# Computational notebook: an antibody Fv against a single-stranded DNA-binding protein

A single cysteine, the only one in the target, sits on a patch that the starting antibody covers with a heavy-chain phenylalanine. The target is a single-stranded DNA-binding protein from Alphaproteobacteria. The complexes here are computed, and so are the binding outcomes read from them; nothing is measured.

Target: MKDSAQAQIYGTMAKDLEIHNDLNGKVYGVATITVNKAVGYDPDTGEEIFEPRWFKIHITDESLLDFYKPLLHKDKKAIFIGELDIIQSCMDDSLAQVIIKVNNPLGIALMPKAPNN

Starting design, the first parent: VH: DVQLQESGPSLVKPSQTLSLTCSVTGDSIIFDDWSWIRKFPGNRLEYMGYVEPFTGPQYNPSLKSRISITRDTSKNQYYLDLNSVTTEDTATYYCANFSLDYWGQGTLVTVSA VL: DIVLTQSPATLSVTPGNSVSLSCRASQSIKQLLHWYQQKSHESPRLLIKYALERESGIPSRFRGRGRGTRFRLSINSVETEDFGMYFCQQSDSNLYTFGGGTKLEIK

Backbone model:
Amino acid sequence: MKDSAQAQIYGTMAKDLEIHNDLNGKVYGVATITVNKAVGYDPDTGEEIFEPRWFKIHITDESLLDFYKPLLHKDKKAIFIGELDIIQSCMDDSLAQVIIKVNNPLGIALMPKAPNN
Amino acid sequence: DVQLQESGPSLVKPSQTLSLTCSVTGDSIIFDDWSWIRKFPGNRLEYMGYVEPFTGPQYNPSLKSRISITRDTSKNQYYLDLNSVTTEDTATYYCANFSLDYWGQGTLVTVSA
Amino acid sequence: DIVLTQSPATLSVTPGNSVSLSCRASQSIKQLLHWYQQKSHESPRLLIKYALERESGIPSRFRGRGRGTRFRLSINSVETEDFGMYFCQQSDSNLYTFGGGTKLEIK
């Protein structure tokens, strides 16, 4: 059996999907997702307090990227399921970034808005 | 809300190094790639290159290793160094994010004896 | 090296009329083509990204179209604030290139 790591992220697009090129000139998409984490309650109002967490999604399949590019805009809610990976900086050994790689149509879904009356 | 501001000298002598700073507010420079662009007299735009924190900077080949783009995450700044300038390097220099949707105001740098 | 050729170089128009600006790429760049406006003494302003998508806050009179090597920017019913330079830019390579620009001026 091959080693694997997988993650599911449900959150809100922090900005529009970006198209980047890797060092070989191959395009991939970069989504930045905000996940609001509950961290406590406001002592004055009793309302729940949230702090944002940001996650990076890499969309590596070109057909999938072409389909979602016009759809993945800032403020859209989306689910991403893919390979959890850690990119190590080649410039700084102490710097690493956690990403989720998505290359399968089943690894992306947009959340529909509730129907209006 | 992201804002970028260029700073540096407006006049540089030929053969010297042109050094500019871009100060970024409203976002950490760790979370994006950051670009330098220049506009020559006559309205020609040239993309100079960008800095990417994990694989390093990428430069326009036309600048033939005269260029260096670096960053200082503790100051939220990134920098342009252009060595051995000539009068043909006279231009308005802009900093911008990777997608070029946020631009600084631009700074005119004149290379003159 | 991806060359973008913009035409015409200058376009004179009476406010209220519509115009179309052309950008041609030396090779297919898919839809990785972006349009910018630059007025005198201002920085470039992104209008259209990925050939078709208006940036937030851009009036609907601006419309992009194209794929592959041929792209156009249309401005329906030009307003006085629309005069200035227009540039196309490709991102099919991380080392971007720009077109030579089209100057939109009052007739």

Residues are numbered sequentially along each chain. The cysteine is target Cys90. Heavy-chain Phe54, in CDR-H2, makes a backbone-to-backbone hydrogen bond with it and packs across target Ile87, Gln88, Ser89, Leu95, Ala96 and Gln97. Elsewhere, heavy-chain Asp32 forms a salt bridge with target Lys15, light-chain Lys49 forms one with target Asp16, and light-chain Tyr50 and Asn94 cover target Ile19 and Asn21.

## 1. Light-chain position 92

The edit is histidine in place of light-chain Asp92. This CDR-L3 aspartate makes only slight contact with target Asn21.

Predicted affinity decreases sharply, and the parent stays. The model does not place His92 with confidence. The edit removes an acid, but so slight a contact does not explain so large a loss.

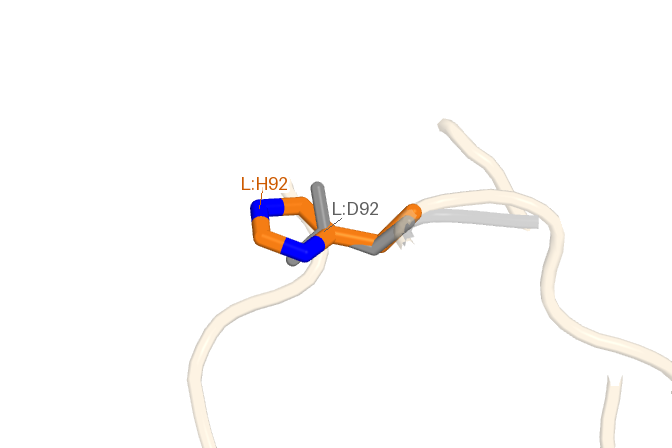
Light-chain Asp92 (gray) and His92 (orange), the mutant laid onto the earlier pose; target residues would be blue, but none is close enough to be drawn. Here and below, any dashes link polar atoms that lie close in one sampled model; the text follows the consensus of the predictions, so the two can differ.

## 2. Heavy-chain position 58 and light-chain position 94

This mutant puts tyrosine in place of heavy-chain Gln58 (CDR-H2) and aspartate in place of light-chain Asn94 (CDR-L3). Gln58 has no steady target contact. Asn94 packs on target Asn21 and hydrogen-bonds to both its side chain and its backbone.

Predicted binding is reduced, and the parent is kept. Tyr58 now packs on target Asn21, but Asp94 only grazes Asn21 and Val27. The pose shifts, and light-chain Tyr50 loses its hydrogen bond to the Ile19 backbone. Aspartate lacks asparagine's amide, which may explain the missing hydrogen bonds, though the two edits are not separated.

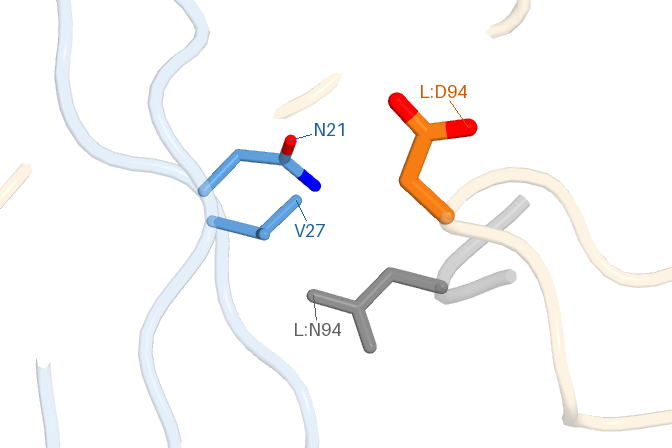
Aspartate in place of light-chain Asn94, with target Asn21 and Val27, the old binder laid onto the new pose.

## 3. Heavy-chain position 54 and light-chain position 93

Here serine replaces heavy-chain Phe54, the broad CDR-H2 contact described above, and glycine replaces light-chain Ser93, a CDR-L3 residue lightly touching target Asn21.

The result is a large predicted loss, so neither edit is carried forward. Neither new residue is placed confidently. Serine is too small and polar to replace the packing of a phenylalanine, which probably matters here, but the pair cannot assign the loss.

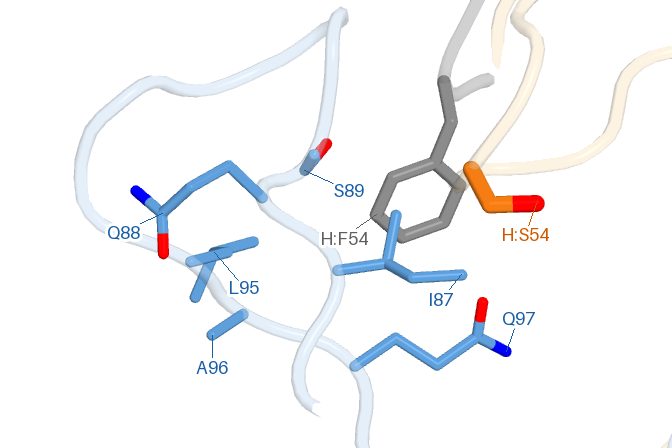
Serine in place of heavy-chain Phe54, with target Ile87, Gln88, Ser89, Leu95, Ala96 and Gln97.

## 4. Heavy-chain positions 54 and 98

Two edits again: valine in place of heavy-chain Phe54, and glutamine in place of heavy-chain Phe98, a CDR-H3 residue packing on target His20.

Predicted binding is essentially unchanged, and the parent remains. Val54 keeps the backbone bond to target Cys90 but packs only on Ile87, while Gln98 still packs on His20. The pose shifts, and light-chain Asn94 exchanges its Asn21 contacts for a hydrogen bond to the backbone of target Asp22. The contacts do not show why so much lost packing costs so little.

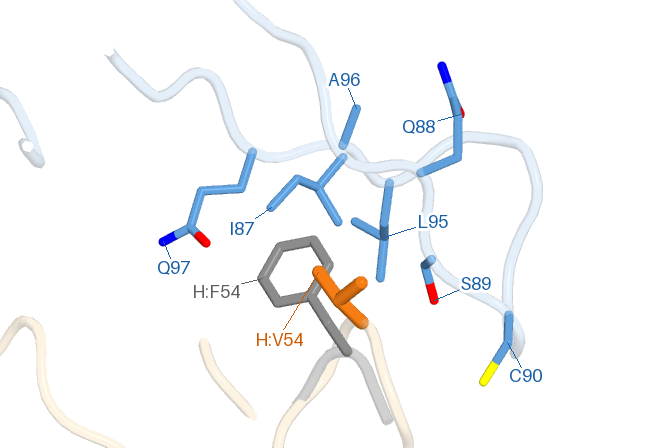
Valine in place of heavy-chain Phe54, with target Ile87, Gln88, Ser89, Cys90, Leu95, Ala96 and Gln97.

## 5. Light-chain position 93

The edit is threonine in place of light-chain Ser93, which makes slight contact with target Asn21.

There is no real change in predicted affinity, and the parent stands. Thr93 touches Asn21 as lightly as serine did. Both side chains are small and carry a hydroxyl, which fits the flat result.

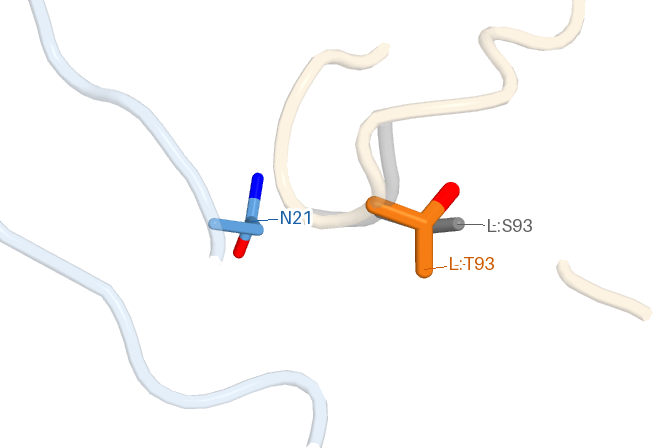
Threonine in place of light-chain Ser93, with target Asn21.

## 6. Light-chain position 93 again

Now tryptophan takes the place of light-chain Ser93, at the same lightly touched spot beside target Asn21.

Predicted affinity decreases, and serine is retained. The model gives Trp93 no reliable placement. Its bulk may not fit where small side chains do.

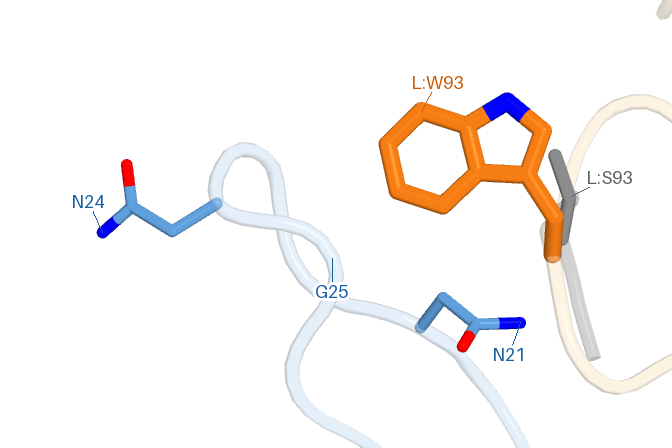
Tryptophan in place of light-chain Ser93, with target Asn21, Asn24 and Gly25, the mutant laid onto the earlier pose.

## 7. Light-chain position 92 again

Glutamine replaces light-chain Asp92, still only a light neighbor of target Asn21 in this parent.

A predicted loss follows, smaller than histidine's, and Asp92 stays. Gln92 is not confidently placed. Like histidine, it gives up the aspartate's negative charge, but the contacts do not show why that should matter.

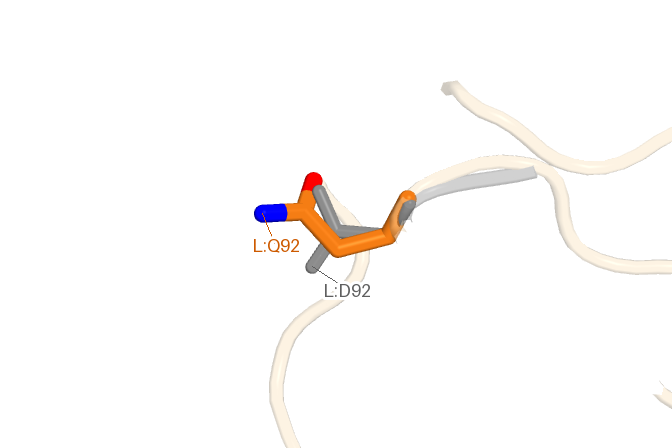
Glutamine in place of light-chain Asp92, the mutant laid onto the earlier pose, with no target residue close enough to be drawn.

## 8. Heavy-chain positions 54 and 56

This mutant carries leucine in place of heavy-chain Phe54 and methionine in place of heavy-chain Gly56. Phe54 has its broad packing; Gly56, also in CDR-H2, lies lightly against target Met91.

Predicted binding is strongly reduced, and both edits are dropped. Neither new side chain has a trustworthy position. Methionine adds bulk where glycine has no side chain, a possible source of crowding, but leucine's share is unknown.

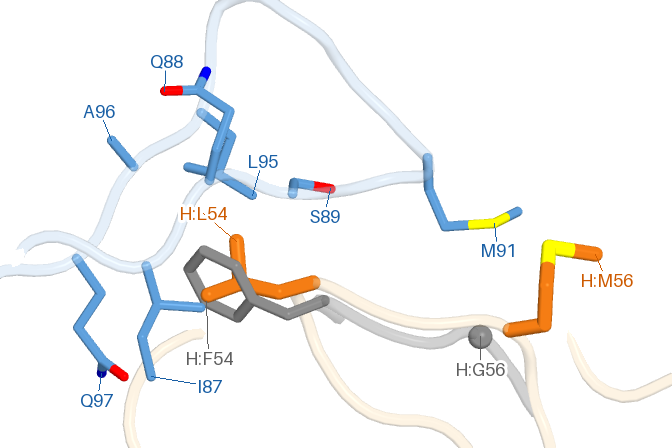
Leucine in place of heavy-chain Phe54 and methionine in place of heavy-chain Gly56, with target Ile87, Gln88, Ser89, Met91, Leu95, Ala96 and Gln97, the mutant laid onto the earlier pose.

## 9. Heavy-chain position 99

The edit is asparagine in place of heavy-chain Ser99, a CDR-H3 residue with little more than a brush against target Glu18.

Predicted affinity increases, and Asn99 enters the parent. Its side chain hydrogen-bonds to the backbone of target Asp16. The pose shifts: heavy-chain Phe31 packs on target Leu95, and heavy-chain Asp33 hydrogen-bonds to target His20 while lying near the like charge of Glu18. Light-chain Leu32 and Tyr50 lose contacts with Ile19. Asparagine's longer polar side chain plausibly makes the new bond possible.

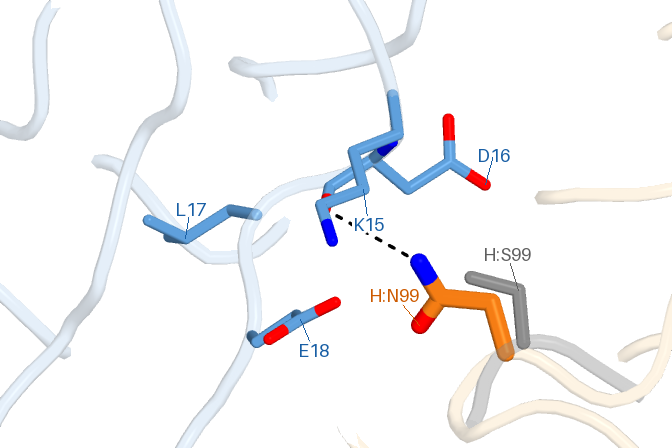
Asparagine in place of heavy-chain Ser99, with target Lys15, Asp16, Leu17 and Glu18, the old binder laid onto the new pose.

## 10. Heavy-chain position 53 and light-chain position 92

Threonine replaces heavy-chain Pro53, whose backbone hydrogen-bonds to target Ser89 from CDR-H2. Asparagine replaces light-chain Asp92, which in this parent has a salt bridge and a backbone hydrogen bond to target Lys69.

There is a large predicted loss, and the parent keeps both old residues. Thr53 preserves the Ser89 bond, but Asn92 barely reaches Lys69. Heavy-chain Phe31 also leaves Leu95. Asparagine has no charge to pair with lysine, a likely part of the cost, though the edits came together.

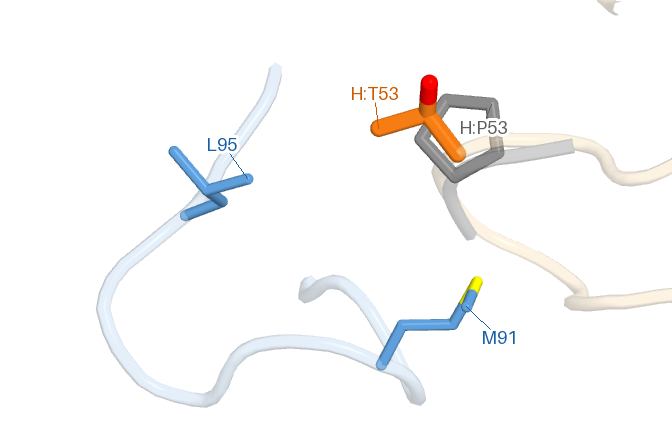
Threonine in place of heavy-chain Pro53, with target Met91 and Leu95.

## 11. Light-chain positions 32 and 94

Valine replaces light-chain Leu32 (CDR-L1), which packs on target Lys69 and Pro70. Glutamine replaces light-chain Asn94, which packs on target Ile19 and hydrogen-bonds to its backbone and to Asn21.

Predicted binding is reduced, so the parent stands. Val32 keeps Lys69 but not Pro70; Gln94 keeps Asn21 but not Ile19. Valine's smaller side chain may account for the lost Pro70 contact, but the share of each edit is unresolved.

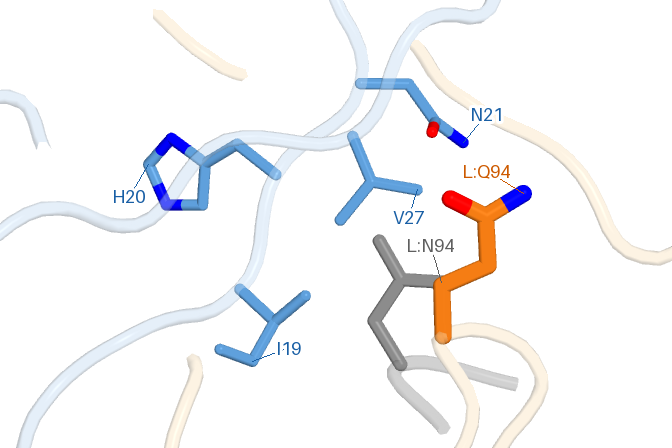
Glutamine in place of light-chain Asn94, with target Ile19, His20, Asn21 and Val27.

## 12. Heavy-chain position 53 alone

Threonine again replaces heavy-chain Pro53, with its backbone bond to target Ser89, this time as the only edit.

Predicted affinity falls steeply, and proline stays. Thr53 now sits only loosely near target Met91. The pose shifts, and Phe31 moves from Leu95 to target Trp54. The lost Ser89 bond cannot be the whole reason, since mutant 10 kept it and also fell far; the contacts leave the cause open.

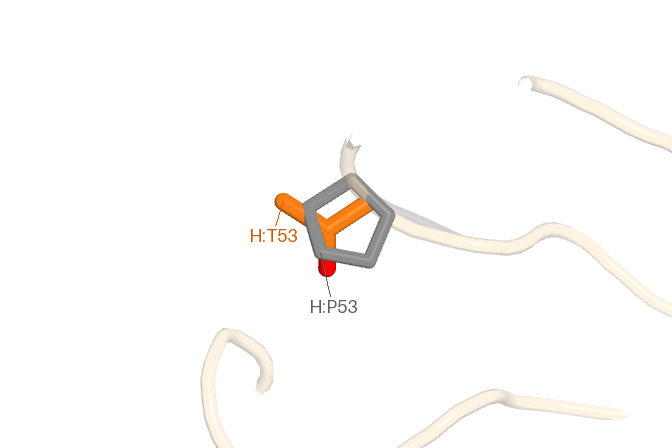
Threonine in place of heavy-chain Pro53, the old binder laid onto the new pose, with no target residue close enough to be drawn.

## 13. Heavy-chain position 33 and light-chain position 92

Tyrosine replaces heavy-chain Asp33 (CDR-H1), which hydrogen-bonds to target His20 but sits near like-charged Glu18. Serine replaces light-chain Asp92, the partner of target Lys69.

The mutant shows a predicted loss, and neither edit is kept. Tyr33 packs on His20 without the hydrogen bond, and Ser92 gives up Lys69 for a faint touch on Asn21. The pose shifts as well. Uncharged serine cannot form the salt bridge, which may outweigh any relief near Glu18.

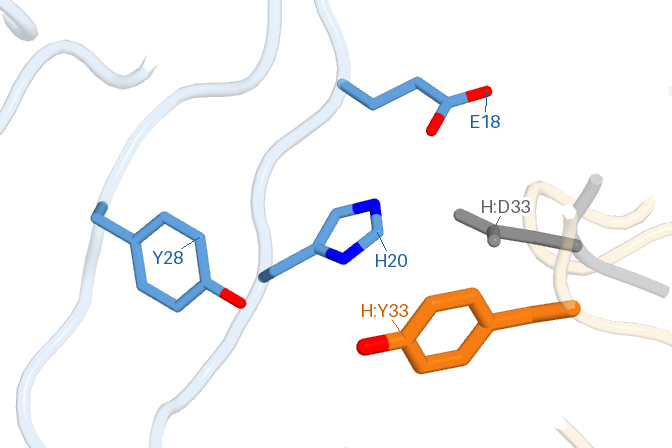
Tyrosine in place of heavy-chain Asp33, with target Glu18, His20 and Tyr28.

## 14. Heavy-chain positions 33 and 58

Serine goes in twice, replacing heavy-chain Asp33, with its His20 hydrogen bond and nearby Glu18, and heavy-chain Gln58, which packs on target Asn21 in this parent.

Predicted binding is greatly improved, and both serines join Asn99 in the new parent. Ser33 keeps the His20 bond without the like charge near Glu18, and Ser58 hydrogen-bonds to Asn21. Heavy-chain Asp32 gains a salt bridge with target Lys56. Removing the acid near Glu18 probably helps, but the contribution of each serine is not isolated.

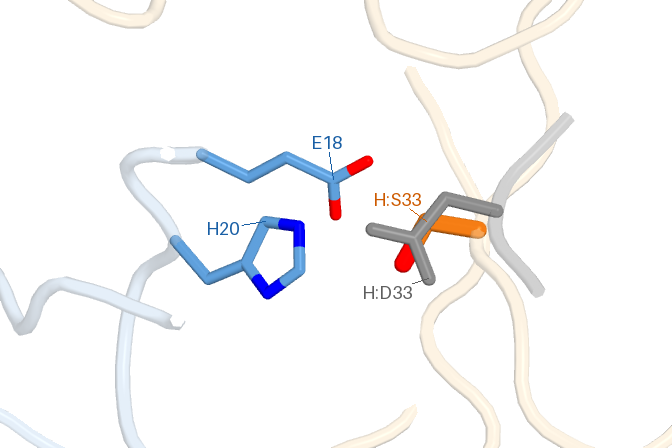
Serine in place of heavy-chain Asp33, with target Glu18 and His20.

## 15. Heavy-chain position 58 and light-chain position 32

Lysine replaces heavy-chain Ser58, which hydrogen-bonds to target Asn21, and aspartate replaces light-chain Leu32, which packs on target Lys69 and Pro70.

Predicted affinity decreases; the parent is unchanged. Lys58 hardly touches Asn21. Asp32 in the light chain gains a salt bridge with Lys69 but loses Pro70, and heavy-chain Ser33 loses its His20 bond. The new charge pair evidently does not offset the other changes in the model.

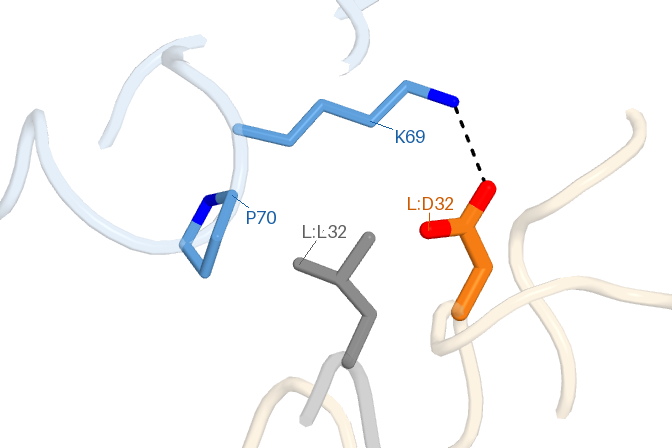
Aspartate in place of light-chain Leu32, with target Lys69 and Pro70.

## 16. Heavy-chain position 31 and light-chain position 94

Asparagine replaces heavy-chain Phe31 (CDR-H1), which packs on target Leu95 and makes a backbone hydrogen bond to Lys56. Glutamine replaces light-chain Asn94, with its contacts to target Ile19 and Asn21.

A large predicted loss results, and both old residues remain. Asn31 has only a backbone bond, now to target Lys15; Gln94 packs on Ile19 and Asn21 but makes no hydrogen bonds. Polar asparagine is a poor substitute for an aromatic ring against leucine, a likely but unseparated factor.

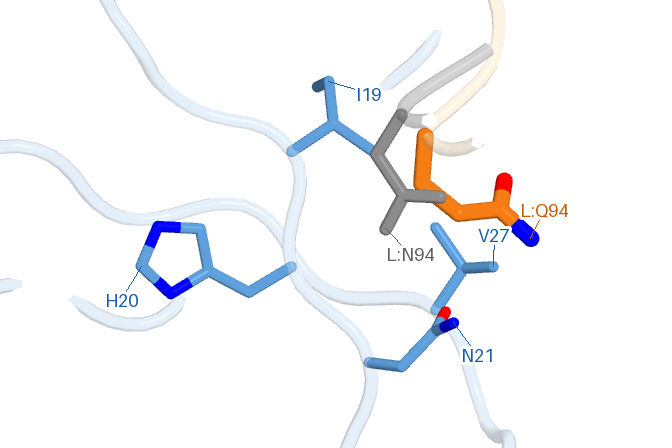
Glutamine in place of light-chain Asn94, with target Ile19, His20, Asn21 and Val27.

## 17. Heavy-chain position 54 and light-chain position 92

Leucine replaces heavy-chain Phe54, with its six-residue packing and Cys90 bond, and threonine replaces light-chain Asp92, with its salt bridge to target Lys69.

Predicted binding is reduced, and the parent holds. Leu54 keeps the Cys90 bond but packs only on Ile87, Ser89 and Gln97. Thr92 retains just the backbone bond to Lys69. Less packing surface and a missing charge both fit the loss.

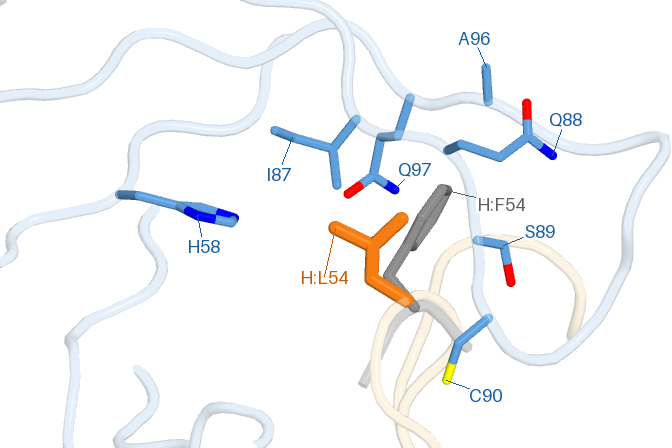
Leucine in place of heavy-chain Phe54, with target His58, Ile87, Gln88, Ser89, Cys90, Ala96 and Gln97.

## 18. Heavy-chain position 56 alone

Serine replaces heavy-chain Gly56, which lies lightly against target Cys90 and Met91.

Predicted affinity drops by a large margin, and glycine stays. Ser56 adds only a light touch on target Leu23, while heavy-chain Val51 and Arg71 lose their packing on Met91. Even a small added side chain may crowd this spot.

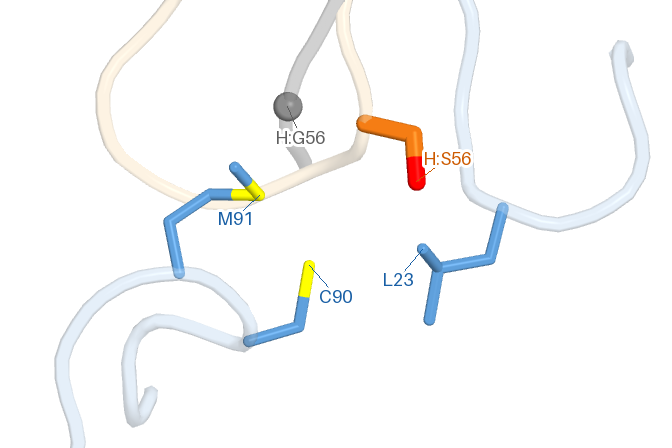
Serine in place of heavy-chain Gly56, with target Leu23, Cys90 and Met91.

## The best design and what the target wants

The best design is mutant 14: the start with heavy-chain Ser33, Ser58 and Asn99. Its predicted binding is far better than the starting design's.

Final design: VH: DVQLQESGPSLVKPSQTLSLTCSVTGDSIIFDSWSWIRKFPGNRLEYMGYVEPFTGPSYNPSLKSRISITRDTSKNQYYLDLNSVTTEDTATYYCANFNLDYWGQGTLVTVSA VL: DIVLTQSPATLSVTPGNSVSLSCRASQSIKQLLHWYQQKSHESPRLLIKYALERESGIPSRFRGRGRGTRFRLSINSVETEDFGMYFCQQSDSNLYTFGGGTKLEIK

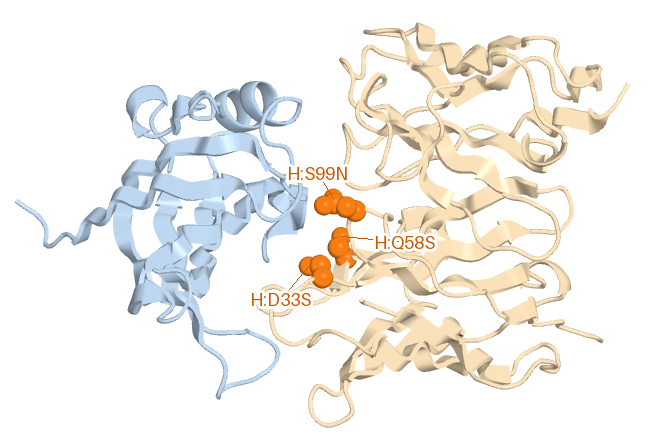
The whole final complex, target pale blue and binder pale orange, with the side chains that differ from the start as orange spheres.

The predictions favor a heavy-chain CDR-H2 that lies closely on the target strand around Cys90. Keep Gly56 bare: serine alone is costly, and methionine fares badly in a pair. Keep Pro53, since threonine loses heavily even alone. A broad aromatic at position 54 looks sensible, but the evidence is mixed: serine and leucine appear in losing pairs, while valine, paired with Gln98, leaves the prediction level.

Beside target His20 and Glu18, a small, uncharged hydrogen-bonding residue at heavy-chain 33 suits the model, as does serine at 58 facing Asn21, though their gains came together. Asn99, tested alone, favors a polar side chain that reaches the Asp16 backbone. Phe31 offers an aromatic face to Leu95; its only replacement, asparagine, failed in a pair.

In the light chain, keep an acid at 92: every replacement lowers the prediction, two of them alone, and in the later parents the aspartate pairs with target Lys69. Asn94 and Leu32 also look worth keeping, though they were changed only in pairs. Position 93 accepts threonine but not tryptophan. Avoid bulk at tight spots, acids near Glu18, and trading established contacts for a single new charge pair.